A nanobody against the NrtR winged helix domain

The target was an NrtR DNA-binding winged helix domain-containing protein from Iodobacter, possibly one domain of it: MMPIFCLPERFTIAQLKSVTEAIIEKPVQRKSLMHRIEVSSIFNISDEKISSGGRLAQLYSLKPGADLMNFERNLSS

The starting binder was a nanobody, numbered here sequentially along its chain: DVQLVESGGGLVQAGGSLRVSCAASGRTSSINAMGWFRQAPGKEREFVAAIGFLIGSTYYADSVKGRFTISRDSAKNTVYLQMNSLKPEDTAVYYCAAVVRPGYFNPYSESDYNYWGQGTQVTVSS

Folding the sequences together gives this model.
């Protein structure tokens, strides 16, 4: 099982983008990542937001039992 | 166990604007996306626009990009389609539809939408 140790329990889109790019070793367009997140059904929206650069950023989490490695693998193909 | 009710259809002159609405009720917490399809007489139903319920990503058919805007009021479980610069070829019955499924879905694919409204007529006169 590939661990997701670089991604906190709750994360922003920017954090997921950075981890994804590190895993697949190539740049990912933010819009493409957001589309994949939207349609994958493995993420939850958190009630919580964090301040980043003077604006609030939405936090997300993985659903219980989610297969993040499968999600990452599908992005690289 | 999801019901969709469209409203706002009507007759409008070419170049005009119209906003159609779709209110969802029932088990709305399971909705992953909502969208609009349209069917002109003698034609197959075609995708118009959709909005995802997690991030709010929007999707448009090429024929409506720049003219139509889909939006959502999550507090009211209502989706809107603002239609500007209307043309006679936009004349159709507009159907609201919802994606209620646990897995991956394609917002452009009619077959991925589980629930459908009755449709509302939009007529654009020249």
């Amino acid at each position: 099982m590939m661990p997701i140790f670089c991604l906190p329990e709750r994360f922003t889109i920017a954090q997921l983008k950075s981890v994804t790019e590190a895993i697949i070793e190539k740049p990912v367009q933010r819009k493409s990542l957001m589309h994949r997140i939207e349609v994958s059904s493995i993420f939850n929206i958190s009630d919580e937001k964090i301040s980043s650069g003077g604006r609030l950023a939405q936090l997300y989490s993985l659903k219980p039992g989610a297969d993040l490695m499968n999600f990452e693998r599908n992005l690289s193909s | 166990d999801v019901q969709l009710v469209e409203s706002g259809g009507g007759l409008v002159q070419a170049g005009g604007s119209l906003r159609v609405s779709c209110a969802a009720s029932g088990r709305t917490s399971s909705i992953n996306a909502m969208g609009w399809f349209r069917q002109a007489p003698g034609k197959e139903r075609e995708f118009v626009a959709a909005i995802g319920f997690l991030i709010g990503s929007t999707y448009y058919a090429d024929s409506v990009k720049g003219r139509f805007t889909i939006s959502r009021d999550s507090a009211k479980n209502t989706v809107y389609l603002q239609m500007n610069s209307l043309k006679p070829e936009d004349t159709a019955v507009y159907y609201c539809a919802a994606v209620v499924r646990p897995g991956y879905f394609n917002p452009y694919s009619e077959s991925d939408y589980n629930y459908w409204g009755q449709g509302t007529q939009v007529t654009v006169s020249s």

The site comprised the target's helical residues Ile13, Met34, His35 and Ile37 through Ser40, the loop residue Ser41, and the strand residues Phe43, Asn44, Ile45 and Tyr60. In the binder's CDR2, the backbone from Phe53 to Ser57 hydrogen-bonded to Glu38, Leu54 and Ile55 lay on a largely nonpolar patch, and Tyr59 met His35. CDR3 rested against Val39 and Ser41.

All structures and outcomes were computed, and none was checked by experiment. Each mutant was made from, and compared with, the best design so far, called the reference.

The binder bearing Y104T was predicted to engage the target more tightly than the starting design. At this CDR3 position, tyrosine and threonine both packed against the target's Val39. The ring was evidently dispensable, although the retained contact did not explain the gain. This mutant became the reference.

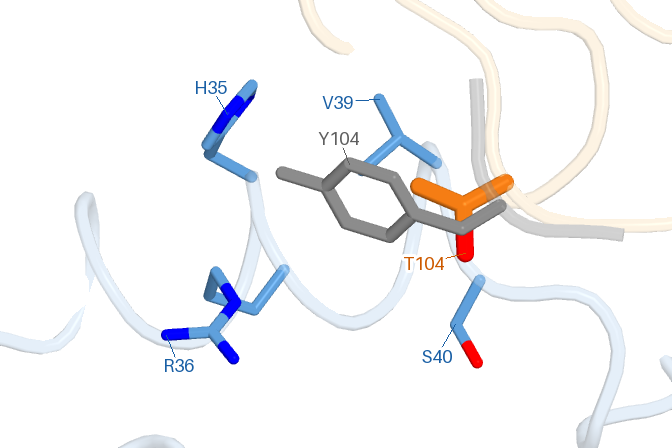
Y104T beside target His35, Arg36, Val39 and Ser40, with the old side chain gray, the new one orange and target residues blue. In every panel, a dashed line is a polar contact in that particular model; the description keeps to bonds found in a majority of the models.

In the F53P+F105T mutant, the modelled hold on the target was far weaker, and no reliable pose emerged. The binder's Phe53 had made a backbone hydrogen bond to Glu38, which proline, lacking an amide hydrogen, could not donate. Phe105 had covered Val39 and bonded to it backbone to backbone. Either mutation could have been responsible.

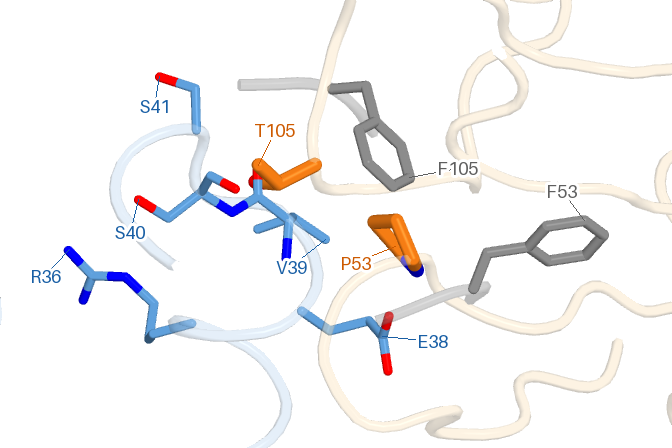
F53P+F105T, laid onto the reference pose, near target Arg36 and Glu38 through Ser41.

The predicted effect of I55H+Y59Q+F105V was much weaker binding, with no settled position on the target. Ile55 had nestled among the target's Ile13, Met34, Ile37, Glu38 and Tyr60, a mostly nonpolar setting that probably suited histidine poorly. The rings facing His35 and Val39 vanished too, so the cause could not be isolated.

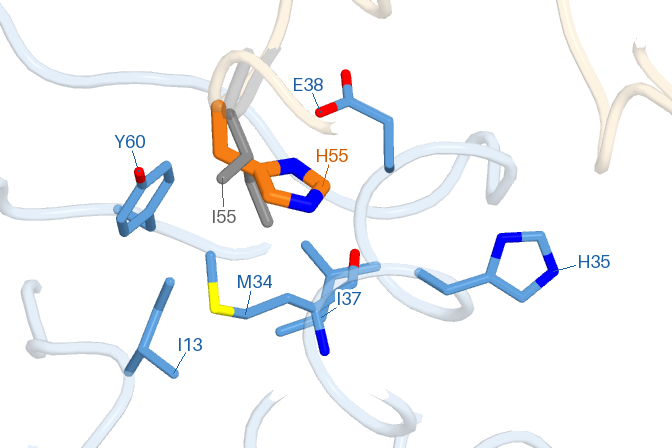
I55H, laid onto the reference pose, among target Ile13, Met34, His35, Ile37, Glu38 and Tyr60.

The binder bearing I55T+Y59T was expected to bind far less tightly than the reference and could not be placed with confidence. Threonine kept the branching of Ile55 but offered the patch less hydrocarbon. At position 59, it was probably too short to reproduce tyrosine's packing and hydrogen bond with the target's His35.

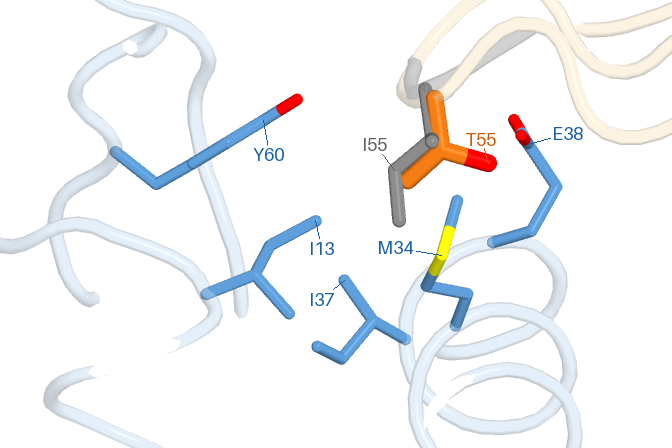
I55T, laid onto the reference pose, among target Ile13, Met34, Ile37, Glu38 and Tyr60.

In the Y59K mutant, the predicted hold was far weaker and the pose uncertain. This single mutation isolated the binder's Tyr59. Lysine had length and could donate hydrogen bonds, but its flexible, charged chain apparently could not replace a flat ring against the target's His35.

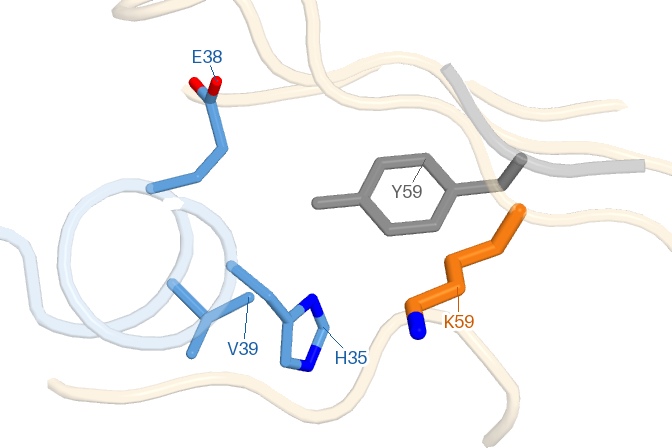
Y59K near target His35, Glu38 and Val39.

The expected effect of P107I was weaker binding. Pro107 of CDR3 had packed on Val39, whereas Ile107 formed a bond between its backbone and that of Glu38, and the binder shifted. Ile55 gained the target's Lys31 and His35, and Tyr59 bonded to Glu38. However, Phe53 lost its bond to Glu38, and Leu54 left Ile37 and Phe43. The new contacts seemingly did not repay the unseating of CDR2.

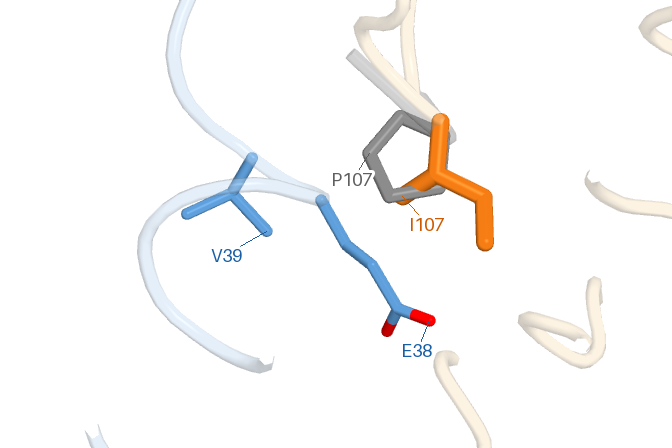
P107I near target Glu38 and Val39, with the old binder laid onto the new pose.

The binder bearing I55T+F105E was predicted to engage the target much less tightly, without a dependable pose. Threonine again shortened the side chain facing the target's Met34 and Ile37. Glutamate replaced the ring on Val39 with a negative charge, close to the target's acidic Glu38. Both were plausible liabilities.

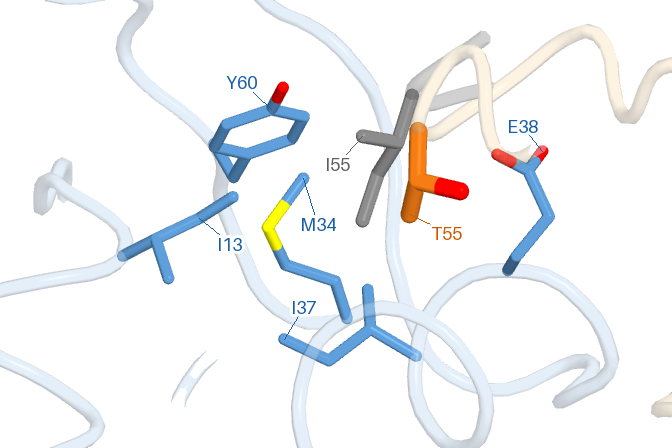
I55T, laid onto the reference pose, with target Ile13, Met34, Ile37, Glu38 and Tyr60.

In the L54A+G56V mutant, the computed hold was far weaker, and no convincing complex formed. Leu54 had spanned the target's Ile37, Glu38, Phe43, Asn44, Ile45 and Tyr60, a surface too broad for alanine. Valine at position 56 may also have strained the turn whose backbone bound Glu38, since glycine permits angles that branched residues resist.

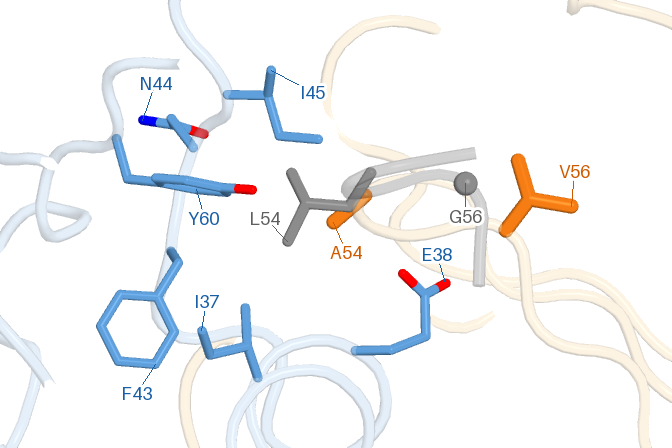
L54A+G56V near target Ile37, Glu38, Phe43, Asn44, Ile45 and Tyr60.

The modelled effect of Y59G was much weaker binding, again with no trustworthy pose. Glycine left no side chain to pack or bond with the target's His35. Together with the lysine mutant, this suggested that losing tyrosine was itself costly, whether or not a charge replaced it.

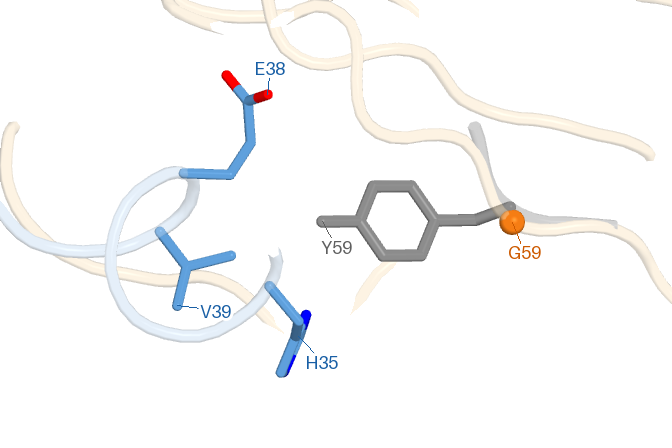
Y59G, laid onto the reference pose, near target His35, Glu38 and Val39.

The binder bearing G52H+G103L was expected to bind far less tightly, and its placement was unresolved. In the reference, Gly52 only grazed the target's Glu38, and Gly103 brushed Val39 and Ser41. With little contact to lose, crowding or a changed loop shape was the more plausible cause.

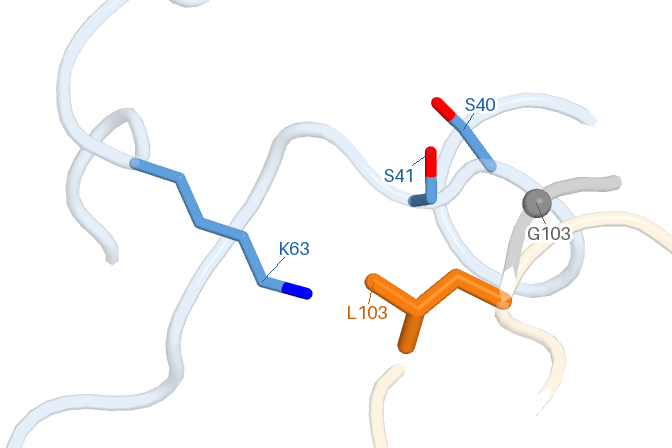
G103L, laid onto the reference pose, near target Ser40, Ser41 and Lys63.

In the G103E mutant, the predicted hold was essentially unchanged. Glu103 made a backbone hydrogen bond to the target's Ser41, where glycine had made only glancing contact, but the reference was kept. Position 103 could thus accept a sizeable side chain, which cast some suspicion on G52H in the preceding pair.

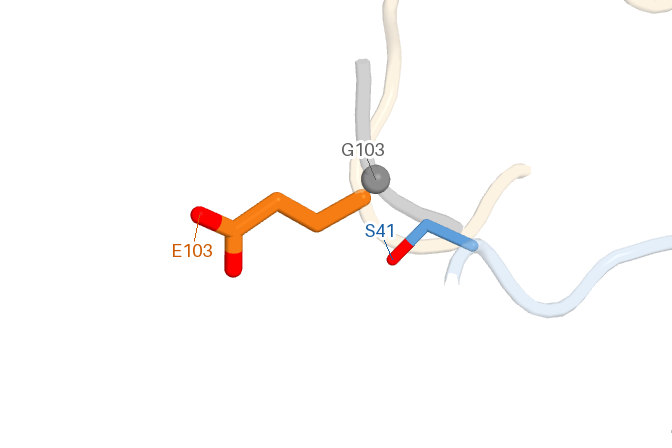
G103E beside target Ser41.

The computed effect of Y59E+F105N was far weaker binding, with no well-defined pose. The aromatic partners of the target's His35 and Val39 both gave way to smaller polar groups. The earlier single mutants suggested that losing Tyr59 could have sufficed, leaving the effect of Asn105 unknown.

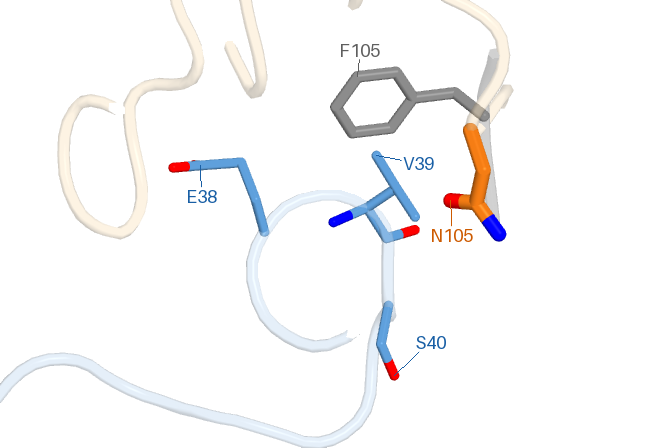
F105N, laid onto the reference pose, near target Glu38, Val39 and Ser40.

The binder bearing I55A+S57N+F105M was predicted to engage the target far less tightly and found no reliable seat. Alanine removed most of the bulk that Ile55 had set against Met34 and Ile37. Asparagine replaced a serine bonded to Glu38 by both side chain and backbone, and flexible methionine replaced the ring on Val39. Their shares of the loss could not be separated.

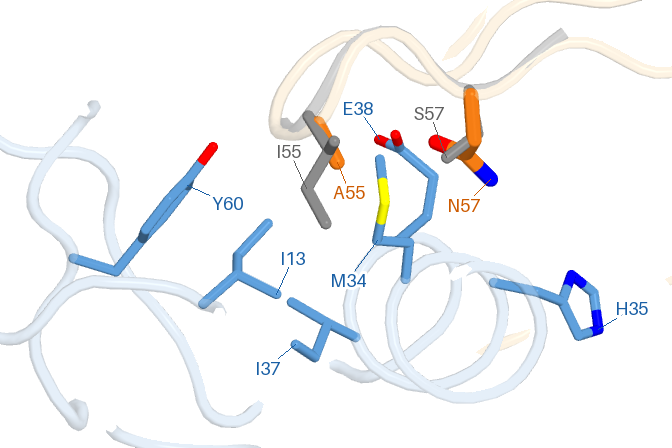
I55A+S57N, laid onto the reference pose, near target Ile13, Met34, His35, Ile37, Glu38 and Tyr60.

In the I55L+P102S mutant, the modelled hold was stronger, and it became the reference. Leu55 kept isoleucine's packing partners and its backbone bond to Glu38. Ser102 lightly touched the target's Ser41, where proline had lacked steady contact. A better fit in CDR2 or a more relaxed CDR3 might have helped, but the contacts did not show which.

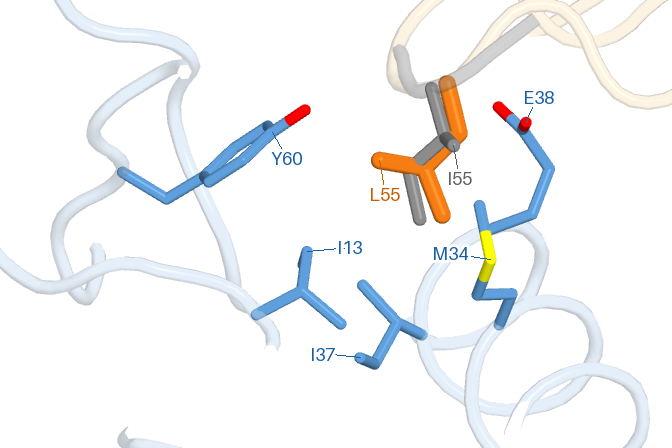
I55L among target Ile13, Met34, Ile37, Glu38 and Tyr60.

The expected effect of G52Y+R101A was much weaker binding, leaving the pose in doubt. The binder's Gly52 had only skimmed Glu38, and Arg101 had scarcely reached Ser41. Tyrosine may have crowded the loop around Glu38, though a structural role for the arginine could not be excluded.

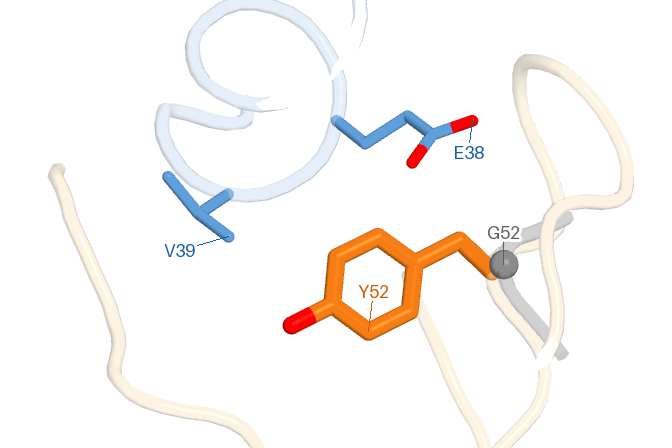
G52Y near target Glu38 and Val39.

The binder bearing G52D was expected to bind far less tightly, with no credible pose. Aspartate put a negative charge where glycine had just touched the target's Glu38, inviting repulsion. Because the histidine and tyrosine mutants had also fared badly, albeit with other mutations, a lack of room was the broader explanation.

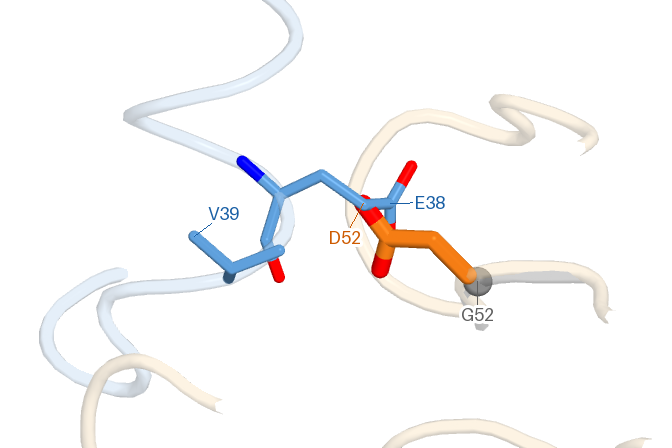
G52D, laid onto the reference pose, near target Glu38 and Val39.

In the S57N+F105W+S111G mutant, the predicted hold was stronger, and it became the reference. Asn57 traded serine's side-chain bond to Glu38 for one to the backbone of Met34, while keeping its packing and backbone bond with Glu38. Trp105 retained the Val39 contacts and extended onto Glu38. Elsewhere, Leu54 packed more steadily on Glu38, and Pro107 switched from Val39 to His35. Position 111 made no lasting contact before or after. No one mutation could be credited, but S57N alone now seemed an unlikely cause of the earlier triple mutant's loss.

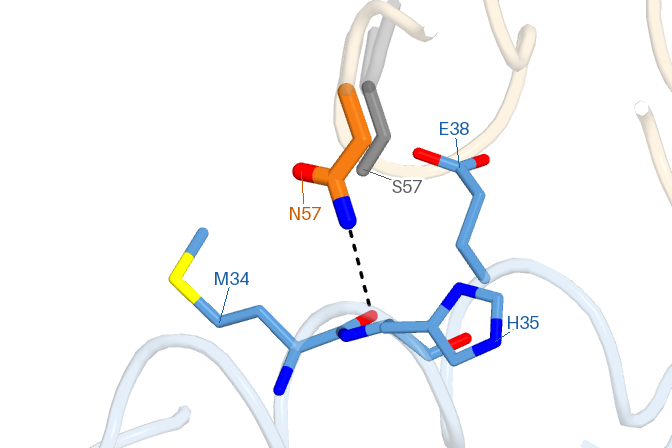
S57N near target Met34, His35 and Glu38.

The predicted effect of L54F was weaker binding. Phe54 still reached the target's Ile37, Phe43, Asn44, Ile45 and Tyr60 and kept the backbone bond to Glu38, but no longer packed against that glutamate. The rigid ring probably fitted less closely than leucine, which was retained.

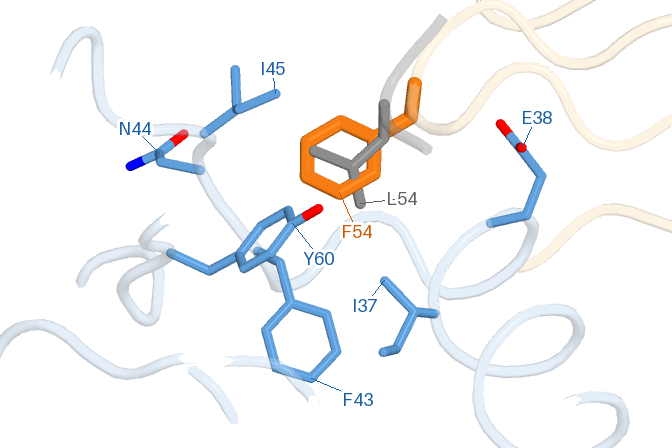
L54F among target Ile37, Glu38, Phe43, Asn44, Ile45 and Tyr60.

The best design carried I55L+S57N+P102S+Y104T+F105W+S111G. It was predicted to bind far better than the starting nanobody, although its modelled interface was only moderately certain.

Its sequence was: DVQLVESGGGLVQAGGSLRVSCAASGRTSSINAMGWFRQAPGKEREFVAAIGFLLGNTYYADSVKGRFTISRDSAKNTVYLQMNSLKPEDTAVYYCAAVVRSGTWNPYSEGDYNYWGQGTQVTVSS

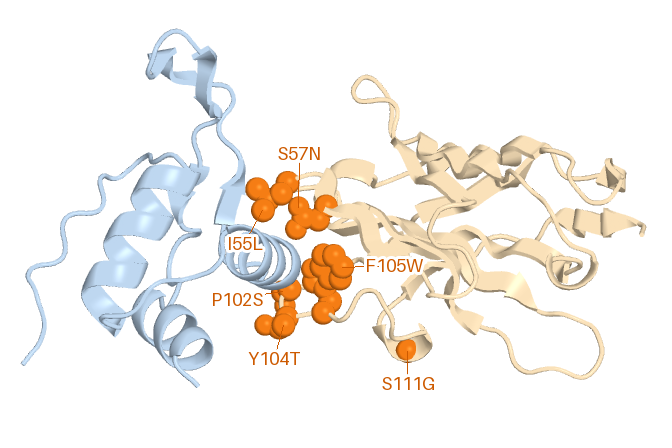
The final complex, with the target pale blue, the binder pale orange and the side chains that differ from the start as orange spheres.

Overall, the predictions favored a CDR2 backbone, from position 53 to 57, wrapped around the target's Glu38, with glycine kept at 52 and 56. They favored leucine at 54 and leucine or isoleucine at 55 for the patch around Ile37, asparagine or serine at 57, and tyrosine at 59 against His35. In CDR3, they favored threonine at 104 and a large aromatic residue at 105 over Val39, with proline at 107. The clearest changes to avoid were replacing Tyr59, putting aspartate at 52, isoleucine at 107 or phenylalanine at 54. Bulk at 52, small or polar residues at 54 and 55, and nonaromatic residues at 105 were also disfavored, though only in combination with other mutations.